Client: The target is a methylated-DNA--[protein]-cysteine S-methyltransferase, a DNA repair protein, from Actinomycetaceae. The site is a patch of helices and adjoining loops, and the binder is a nanobody, numbered sequentially rather than by an antibody scheme.

Target: MLTWTTTSSPLGELMLMATEKGIVRVAFEREGFGAVRERVARALGAGLVEDARPFAEAESQLDGYWSAGRRAFDLPLDWSLTSGFHGEVERLLPSIPYGETLTYSRLAALAGRPKAHRAAASACARNPLPIIVPCHRVTRRDGGLGGYLGGIDAKRFLLDLEKAATR

Starting nanobody: EVQLVESGGGLVQPGGSLRLSCAASGFTISDYIMAWYRQAPGKGRELVAGIFDDGLAAYADSVKGRFTISRDNAKNTLYLQMNSLRPEDTAVYYCAAFGDRYSYASDEDHWGQGTLVTVSS

Predicted complex (target, then binder):
């Protein structure tokens, strides 16, 4: 069974999805919540139920993050939407300190495949759990932000939030 | 010949400390991204900590505040100071070196043989 809700944020509406194992998807409104729900339901072979109750703790932690009172998430996560090297890279993203960034090349190297910076970038772009799993902390070597599922303004917002909090 | 040799593993009680060492030969560790990985019984290998050529360190959430990665370039040795050890830290710990795309050794990732750390009461 796949539960979902939407929640407000400084970045607009977010959609959260969960299985019995934990949060499985975070989506930005620009992705099209209906399309995202259908893709995740198909991928997991699960029925959809709108229910905000399982997300109370996730919403609380997100509120703490927006206020810069929380720097890390402590939530059960379900990694079922990712596998292989992409999953390995995505699991490394929390190792990047709050308020810091890595380049895609450094992330690929940390994942044990230093030549795979394009694959690391793809893993970030396909991260099913943005914000909670901080793919926004990965940037280009030239200082450019690179792409972001929520759009570049969202990525800049998150990076600015974290930098301001670590002053 | 390129080698990474870990030492310092052993049996320790919960709350205890260990310091792992990884002596490198055949290459200069300051030119590489150096990391510690661990593999618990029945689990996949996971990152513990990494340190970059500019000294930036990255840590798995499960070890932040308890473990410190460092290196001594003069001794060509990587360290992992492990404090406040817990039973879930029990694993074989591996030293690893990764080149970047432009590194002379970028085609060769290097791994040590591992050192066992057991945390039990």
């Amino acid at each position: 069974m796949l539960t979902w809700t939407t929640t407000s944020s400084p970045l607009g509406e977010l959609m959260l999805m969960a299985t019995e194992k934990g949060i499985v998807r975070v989506a930005f409104e620009r992705e099209g919540f209906g399309a995202v729900r259908e893709r995740v339901a198909r991928a997991l072979g699960a029925g959809l139920v709108e229910d905000a109750r399982p997300f109370a703790e996730a919403e609380s932690q997100l509120d703490g993050y927006w206020s810069a009172g929380r720097r890390a998430f402590d939530l059960p996560l379900d990694w079922s939407l990712t596998s292989g090297f992409h999953g390995e890279v995505e699991r490394l993203l929390p190792s990047i300190p709050y308020g810091e960034t890595l380049t895609y090349s450094r992330l690929a190297a940390l994942a044990g495949r230093p030549k795979a910076h394009r694959a690391a970038a793809s893993a970030c772009a396909r991260n099913p759990l943005p914000i909670i799993v901080p793919c926004h902390r990965v940037t280009r070597r030239d200082g450019g932000l690179g792409g972001y599922l929520g759009g570049i303004d969202a990525k800049r917002f998150l990076l600015d939030l974290e930098k301001a909090a670590t002053r | 010949e390129v080698q990474l040799v870990e030492s310092g593993g052993g049996l320790v009680q919960p709350g205890g400390s260990l310091r792992l060492s990884c002596a490198a030969s055949g290459f200069t560790i300051s030119d590489y991204i150096m990391a510690w990985y661990r593999q618990a019984p029945g689990k996949g290998r996971e990152l513990v900590a990494g340190i970059f050529d500019d000294g930036l360190a990255a840590y798995a959430d499960s070890v932040k505040g308890r473990f410190t990665i460092s290196r001594d370039n003069a001794k060509n040795t990587l360290y992992l100071q492990m404090n406040s050890l817990r039973p879930e830290d029990t694993a074989v710990y591996y030293c690893a070196a990764f080149g970047d795309r432009y590194s002379y050794a970028s085609d060769e990732d290097h791994w040590g043989q591992g050192t066992l750390v057991t945390v039990s009461s």

How do they meet?

Consultant: Every structure and binding outcome here is a computed prediction, not a measurement. In the binder's CDR2, F52 rests against target L102, R106 and L110, while D53 and D54 form salt bridges with target R106. Framework residues reach target L92, P94 and L110, and CDR3 lies along the target from A109 to H117.

Client: That's our working design, and all mutations are the binder's. True or false: F52->L would favor binding.

Consultant: False; it is predicted to disfavor binding. The variant has no reliable pose, but leucine probably covers target L102, R106 and L110 less fully than the broad aromatic ring.

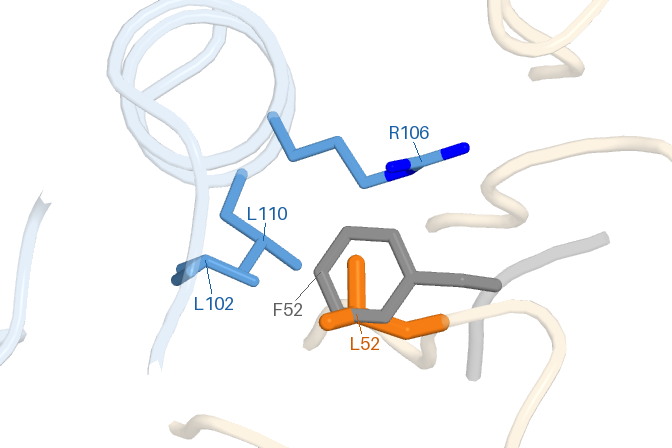
F52->L beside target L102, R106 and L110, with the old side chain gray, the new one orange and target residues blue. Dashes in these pictures mark polar contacts in a single prediction; the text goes by what most predictions agree on, which may be fewer bonds.

Client: What's the binding verdict on R101->W, in CDR3?

Consultant: Unfavorable: weaker predicted binding. Arginine lies against target H117. Tryptophan's placement is uncertain; its rigid bulk may not suit the space a flexible chain occupies.

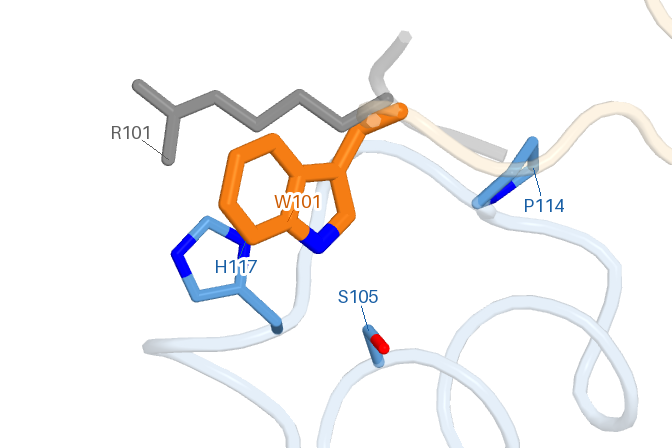
R101->W with target S105, P114 and H117.

Client: Would I33->M/G50->D/A58->Q, in CDR1 and CDR2, bind less well than the working design?

Consultant: Yes, less well, the prediction says. Binder I33 and G50 graze target A109 and L110 respectively, and A58 meets target S95. No clear pose emerges afterward. A charge near leucine may be costly, but the three effects can't be separated.

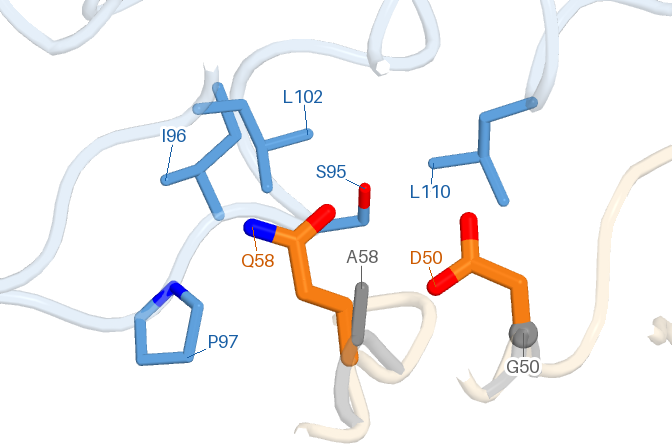
A58->Q and G50->D overlaid on the earlier pose, near target S95 and L110.

Client: Would swapping in S106->D, in CDR3, improve our hit?

Consultant: No, a predicted setback. The serine has no consistent target contact and the variant can't be placed reliably, so contacts don't explain this.

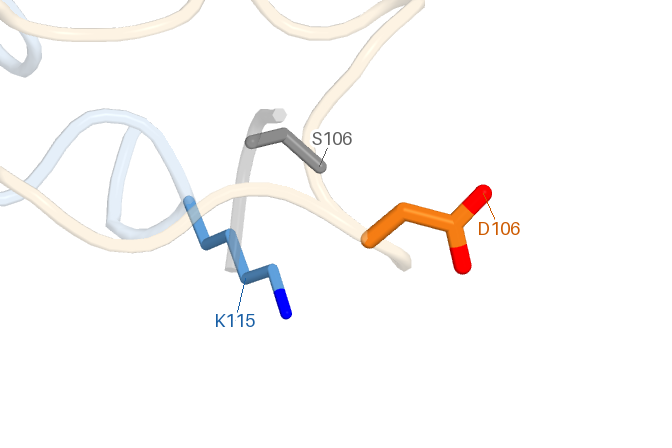
S106->D overlaid on the earlier pose, with target K115.

Client: True or false: F98->H, in CDR3, would favor binding.

Consultant: True, as modelled, and it joins the working design. Phenylalanine touches target A109 and G112; histidine keeps only A109. A smaller ring able to hydrogen-bond may suit the backbone there better.

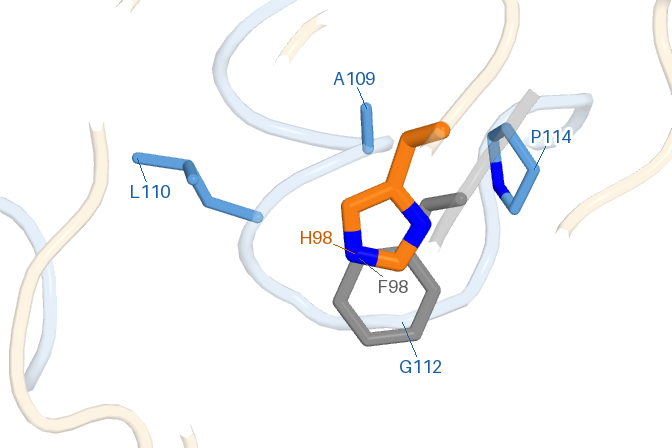
F98->H with target A109, L110, G112 and P114.

Client: What's the verdict on D100->S, also in CDR3?

Consultant: Unfavorable: weaker expected binding. Aspartate forms a salt bridge with target R141. The new contacts are uncertain, but neutral serine cannot replace that charge pairing.

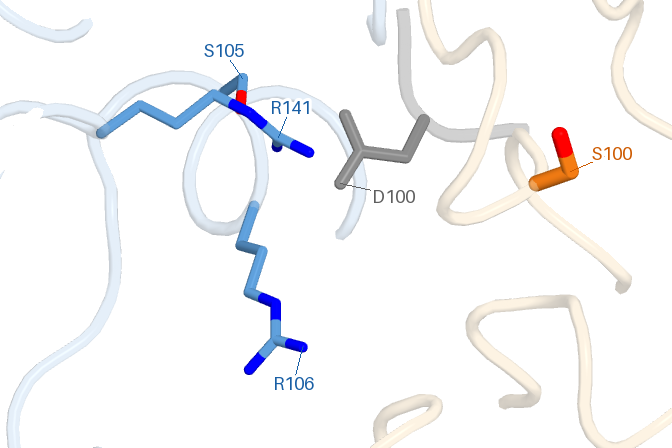
D100->S overlaid on the earlier pose, with target S105, R106 and R141.

Client: Would D54->K bind less well than the working design?

Consultant: Yes, far less well by prediction, with no dependable pose. Lysine removes a salt bridge to target R106 and would bring like charges together.

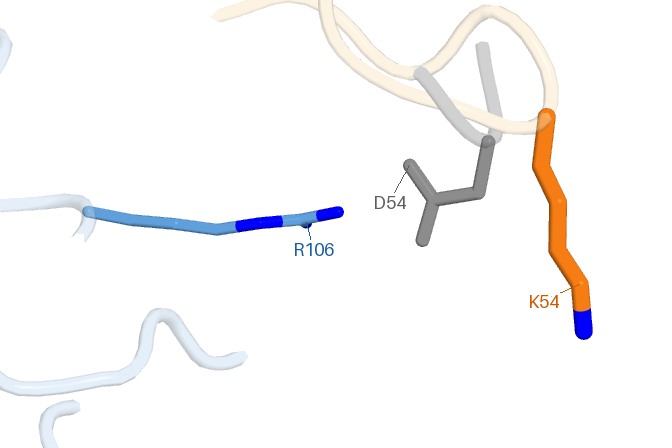
D54->K overlaid on the earlier pose, beside target R106.

Client: Would swapping in D54->L improve our hit?

Consultant: No, a large predicted setback, again without a settled pose. Since neutral leucine also fares badly, losing the pairing with target R106 probably matters even without repulsion.

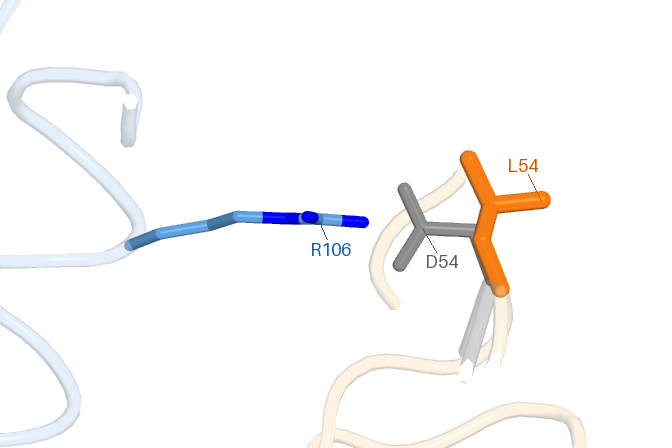
D54->L overlaid on the earlier pose, beside target R106.

Client: True or false: D53->S/D54->G/R101->F would favor binding.

Consultant: False; it is expected to disfavor binding strongly. Both acidic partners of target R106 go, as does an arginine that now only brushes target K115 and H117. The new arrangement is unclear. Losing D54 is a likely contributor, though this design isolates nothing.

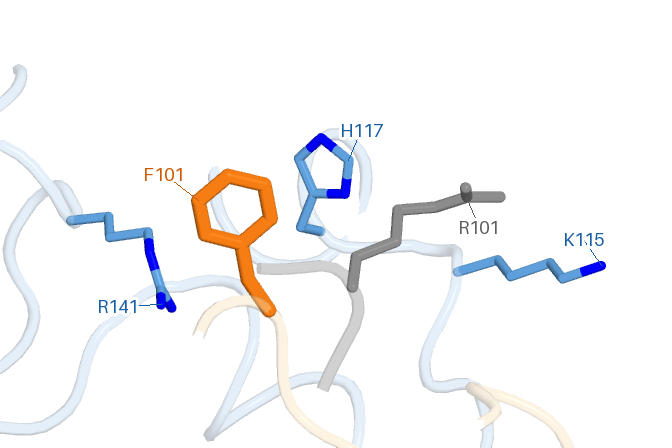
R101->F overlaid on the earlier pose, with target K115, H117 and R141.

Client: What's the binding verdict on A58->V, in CDR2?

Consultant: Favorable: stronger predicted binding, so it is carried forward. Both residues sit against target S95. Valine's two extra carbons plausibly fill that space more snugly.

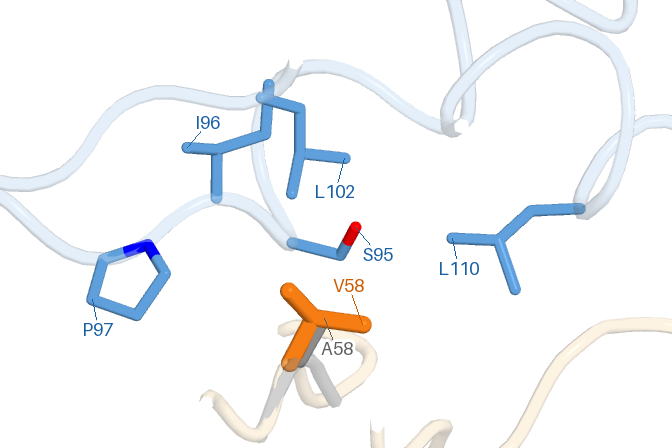
A58->V with target S95, I96, P97, L102 and L110.

Client: Would D109->S, in CDR3, bind less well than the working design?

Consultant: No, it is predicted to bind far better, and we keep it. Either residue only skims target G112 and P114, so contacts don't explain the gain. Perhaps serine avoids the cost of partly burying an unpaired charge.

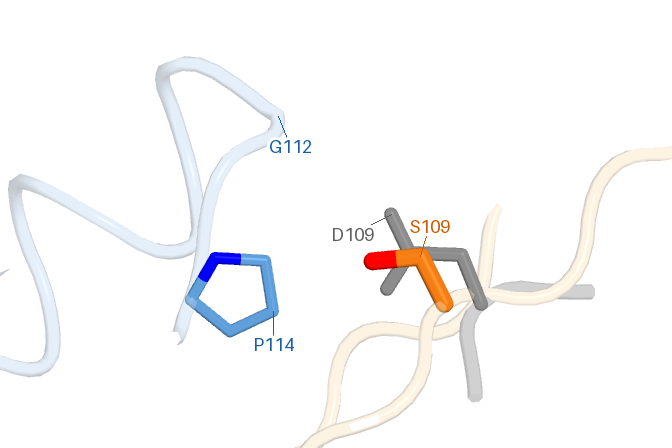
D109->S with target G112 and P114.

Client: Would swapping in G99->N/Y104->G/D107->A, all in CDR3, improve our hit?

Consultant: Yes, a computed improvement, and all three enter the working design. Binder G99 lightly touches target A109 and P114, and N99 only P114. Binder position 104 has no stable contact either way, and position 107 loses target K115. Elsewhere, binder D100 gains contact with target S105, while binder Y102 leaves target R141. The loop may settle differently, but no single mutation can take the credit.

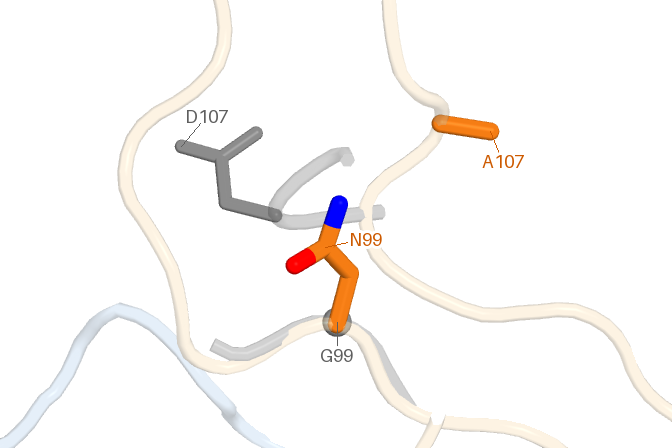
D107->A and G99->N, with the old binder overlaid on the new pose.

Client: True or false: F52->D/D54->W/V58->H would favor binding.

Consultant: False; predicted binding is far weaker, and the pose is unresolved. CDR2 gives up its aromatic contact, a salt bridge to target R106 and the valine against target S95. Any of these could contribute.

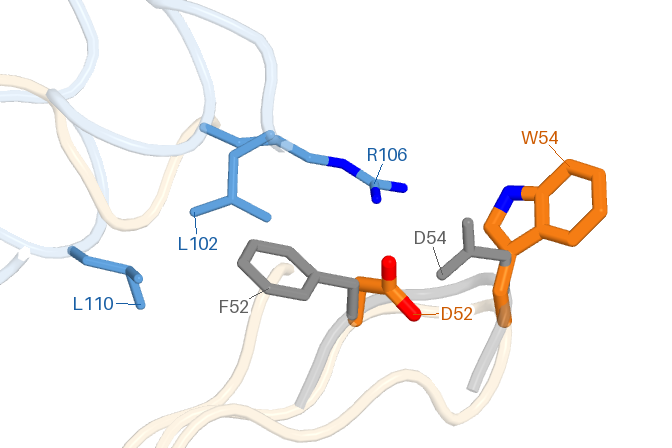
D54->W and F52->D overlaid on the earlier pose, with target L102, R106 and L110.

Client: What's the verdict on L56->N/V58->S/D100->V?

Consultant: Unfavorable: much weaker modelled binding. In CDR2, L56 and V58 lean on target E100 and S95 respectively, while binder D100 meets target S105 and R141. Without a trustworthy new pose, I can only infer poorer packing and a lost charge pair.

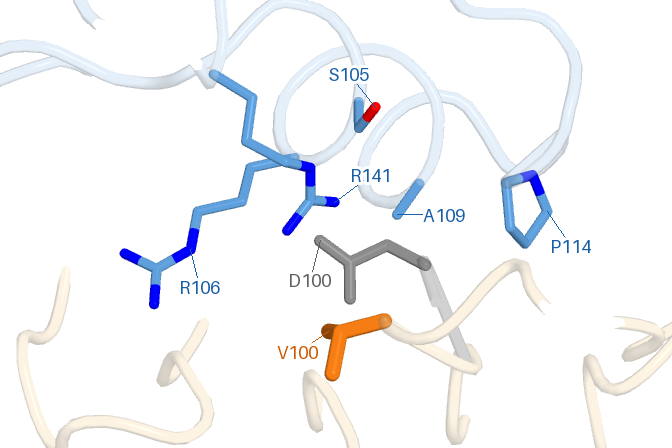
D100->V overlaid on the earlier pose, near target S105 and R141.

Client: Would F52->E bind less well than the working design?

Consultant: Yes, far less well in the prediction. Its placement is uncertain, but glutamate would put a charge where the ring covers target L102 and L110. Nearby target R106 apparently can't compensate.

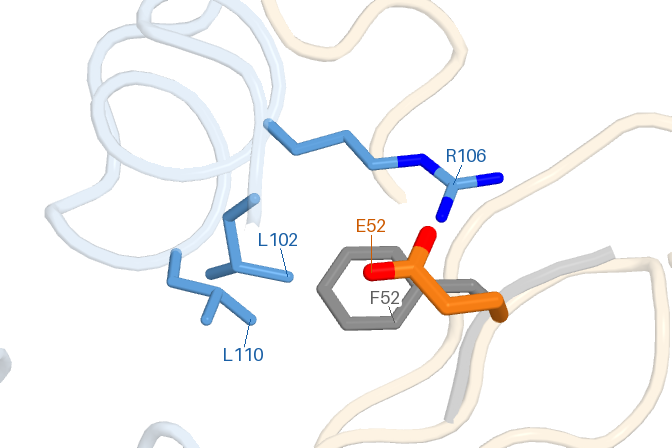
F52->E overlaid on the earlier pose, with target L102, R106 and L110.

Client: Would swapping in F52->E/H98->Y/D100->E improve our hit?

Consultant: No, a large predicted setback, with no convincing pose. In the working design, H98 now hydrogen-bonds to the backbone of target A109, and D100 pairs with target R141. Longer replacements might disturb both, but F52->E is very damaging alone, so the others can't be judged.

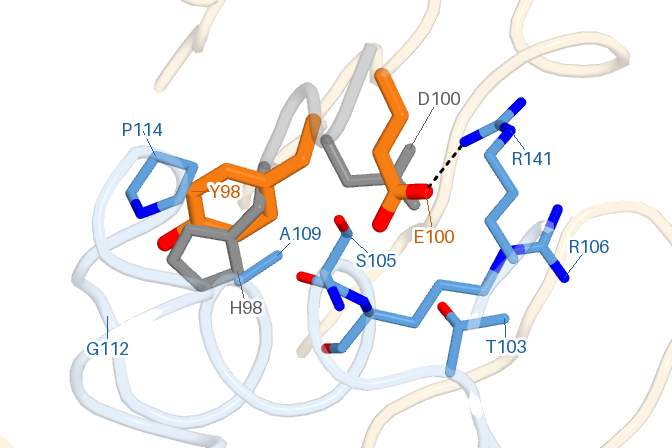
D100->E and H98->Y near target S105, A109 and R141.

Client: Which design ranks best overall?

Consultant: The one carrying A58->V/F98->H/G99->N/Y104->G/D107->A/D109->S. It is predicted to bind far better than the start, with a confidently modelled interface.

Its sequence: EVQLVESGGGLVQPGGSLRLSCAASGFTISDYIMAWYRQAPGKGRELVAGIFDDGLAVYADSVKGRFTISRDNAKNTLYLQMNSLRPEDTAVYYCAAHNDRYSGASAESHWGQGTLVTVSS

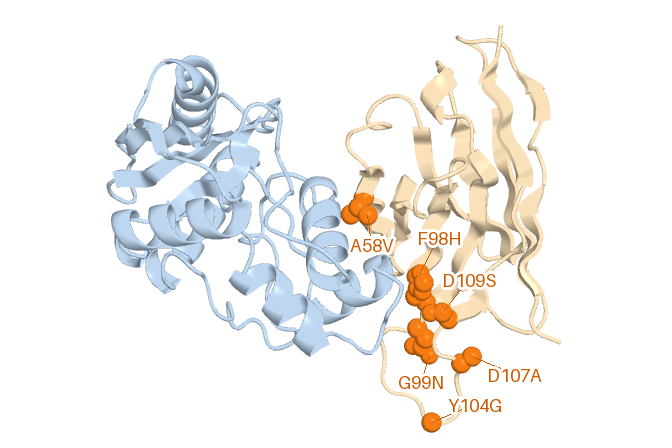
The whole final complex, target pale blue and binder pale orange, with side chains that differ from the start as orange spheres.

Client: So what does this target want from a binder?

Consultant: The predictions favor an aromatic ring at binder position 52, over target L102, R106 and L110, with acids facing the target's arginines: D53 and D54 for R106, and D100 for R141. D53 is never changed alone, so its case is less certain. They also favor compact, nonpolar valine at 58 against target S95, histidine at 98 by the backbone of target A109, and small, neutral serine at binder position 109.

Binder I33, L47 and L56 add nonpolar contact, while Y37 and K64 hydrogen-bond to the target backbone, though none is varied alone. The predictions argue against leucine or an acid at binder position 52, removing the acid at 54 or 100, tryptophan at 101, and aspartate at 106 or 109.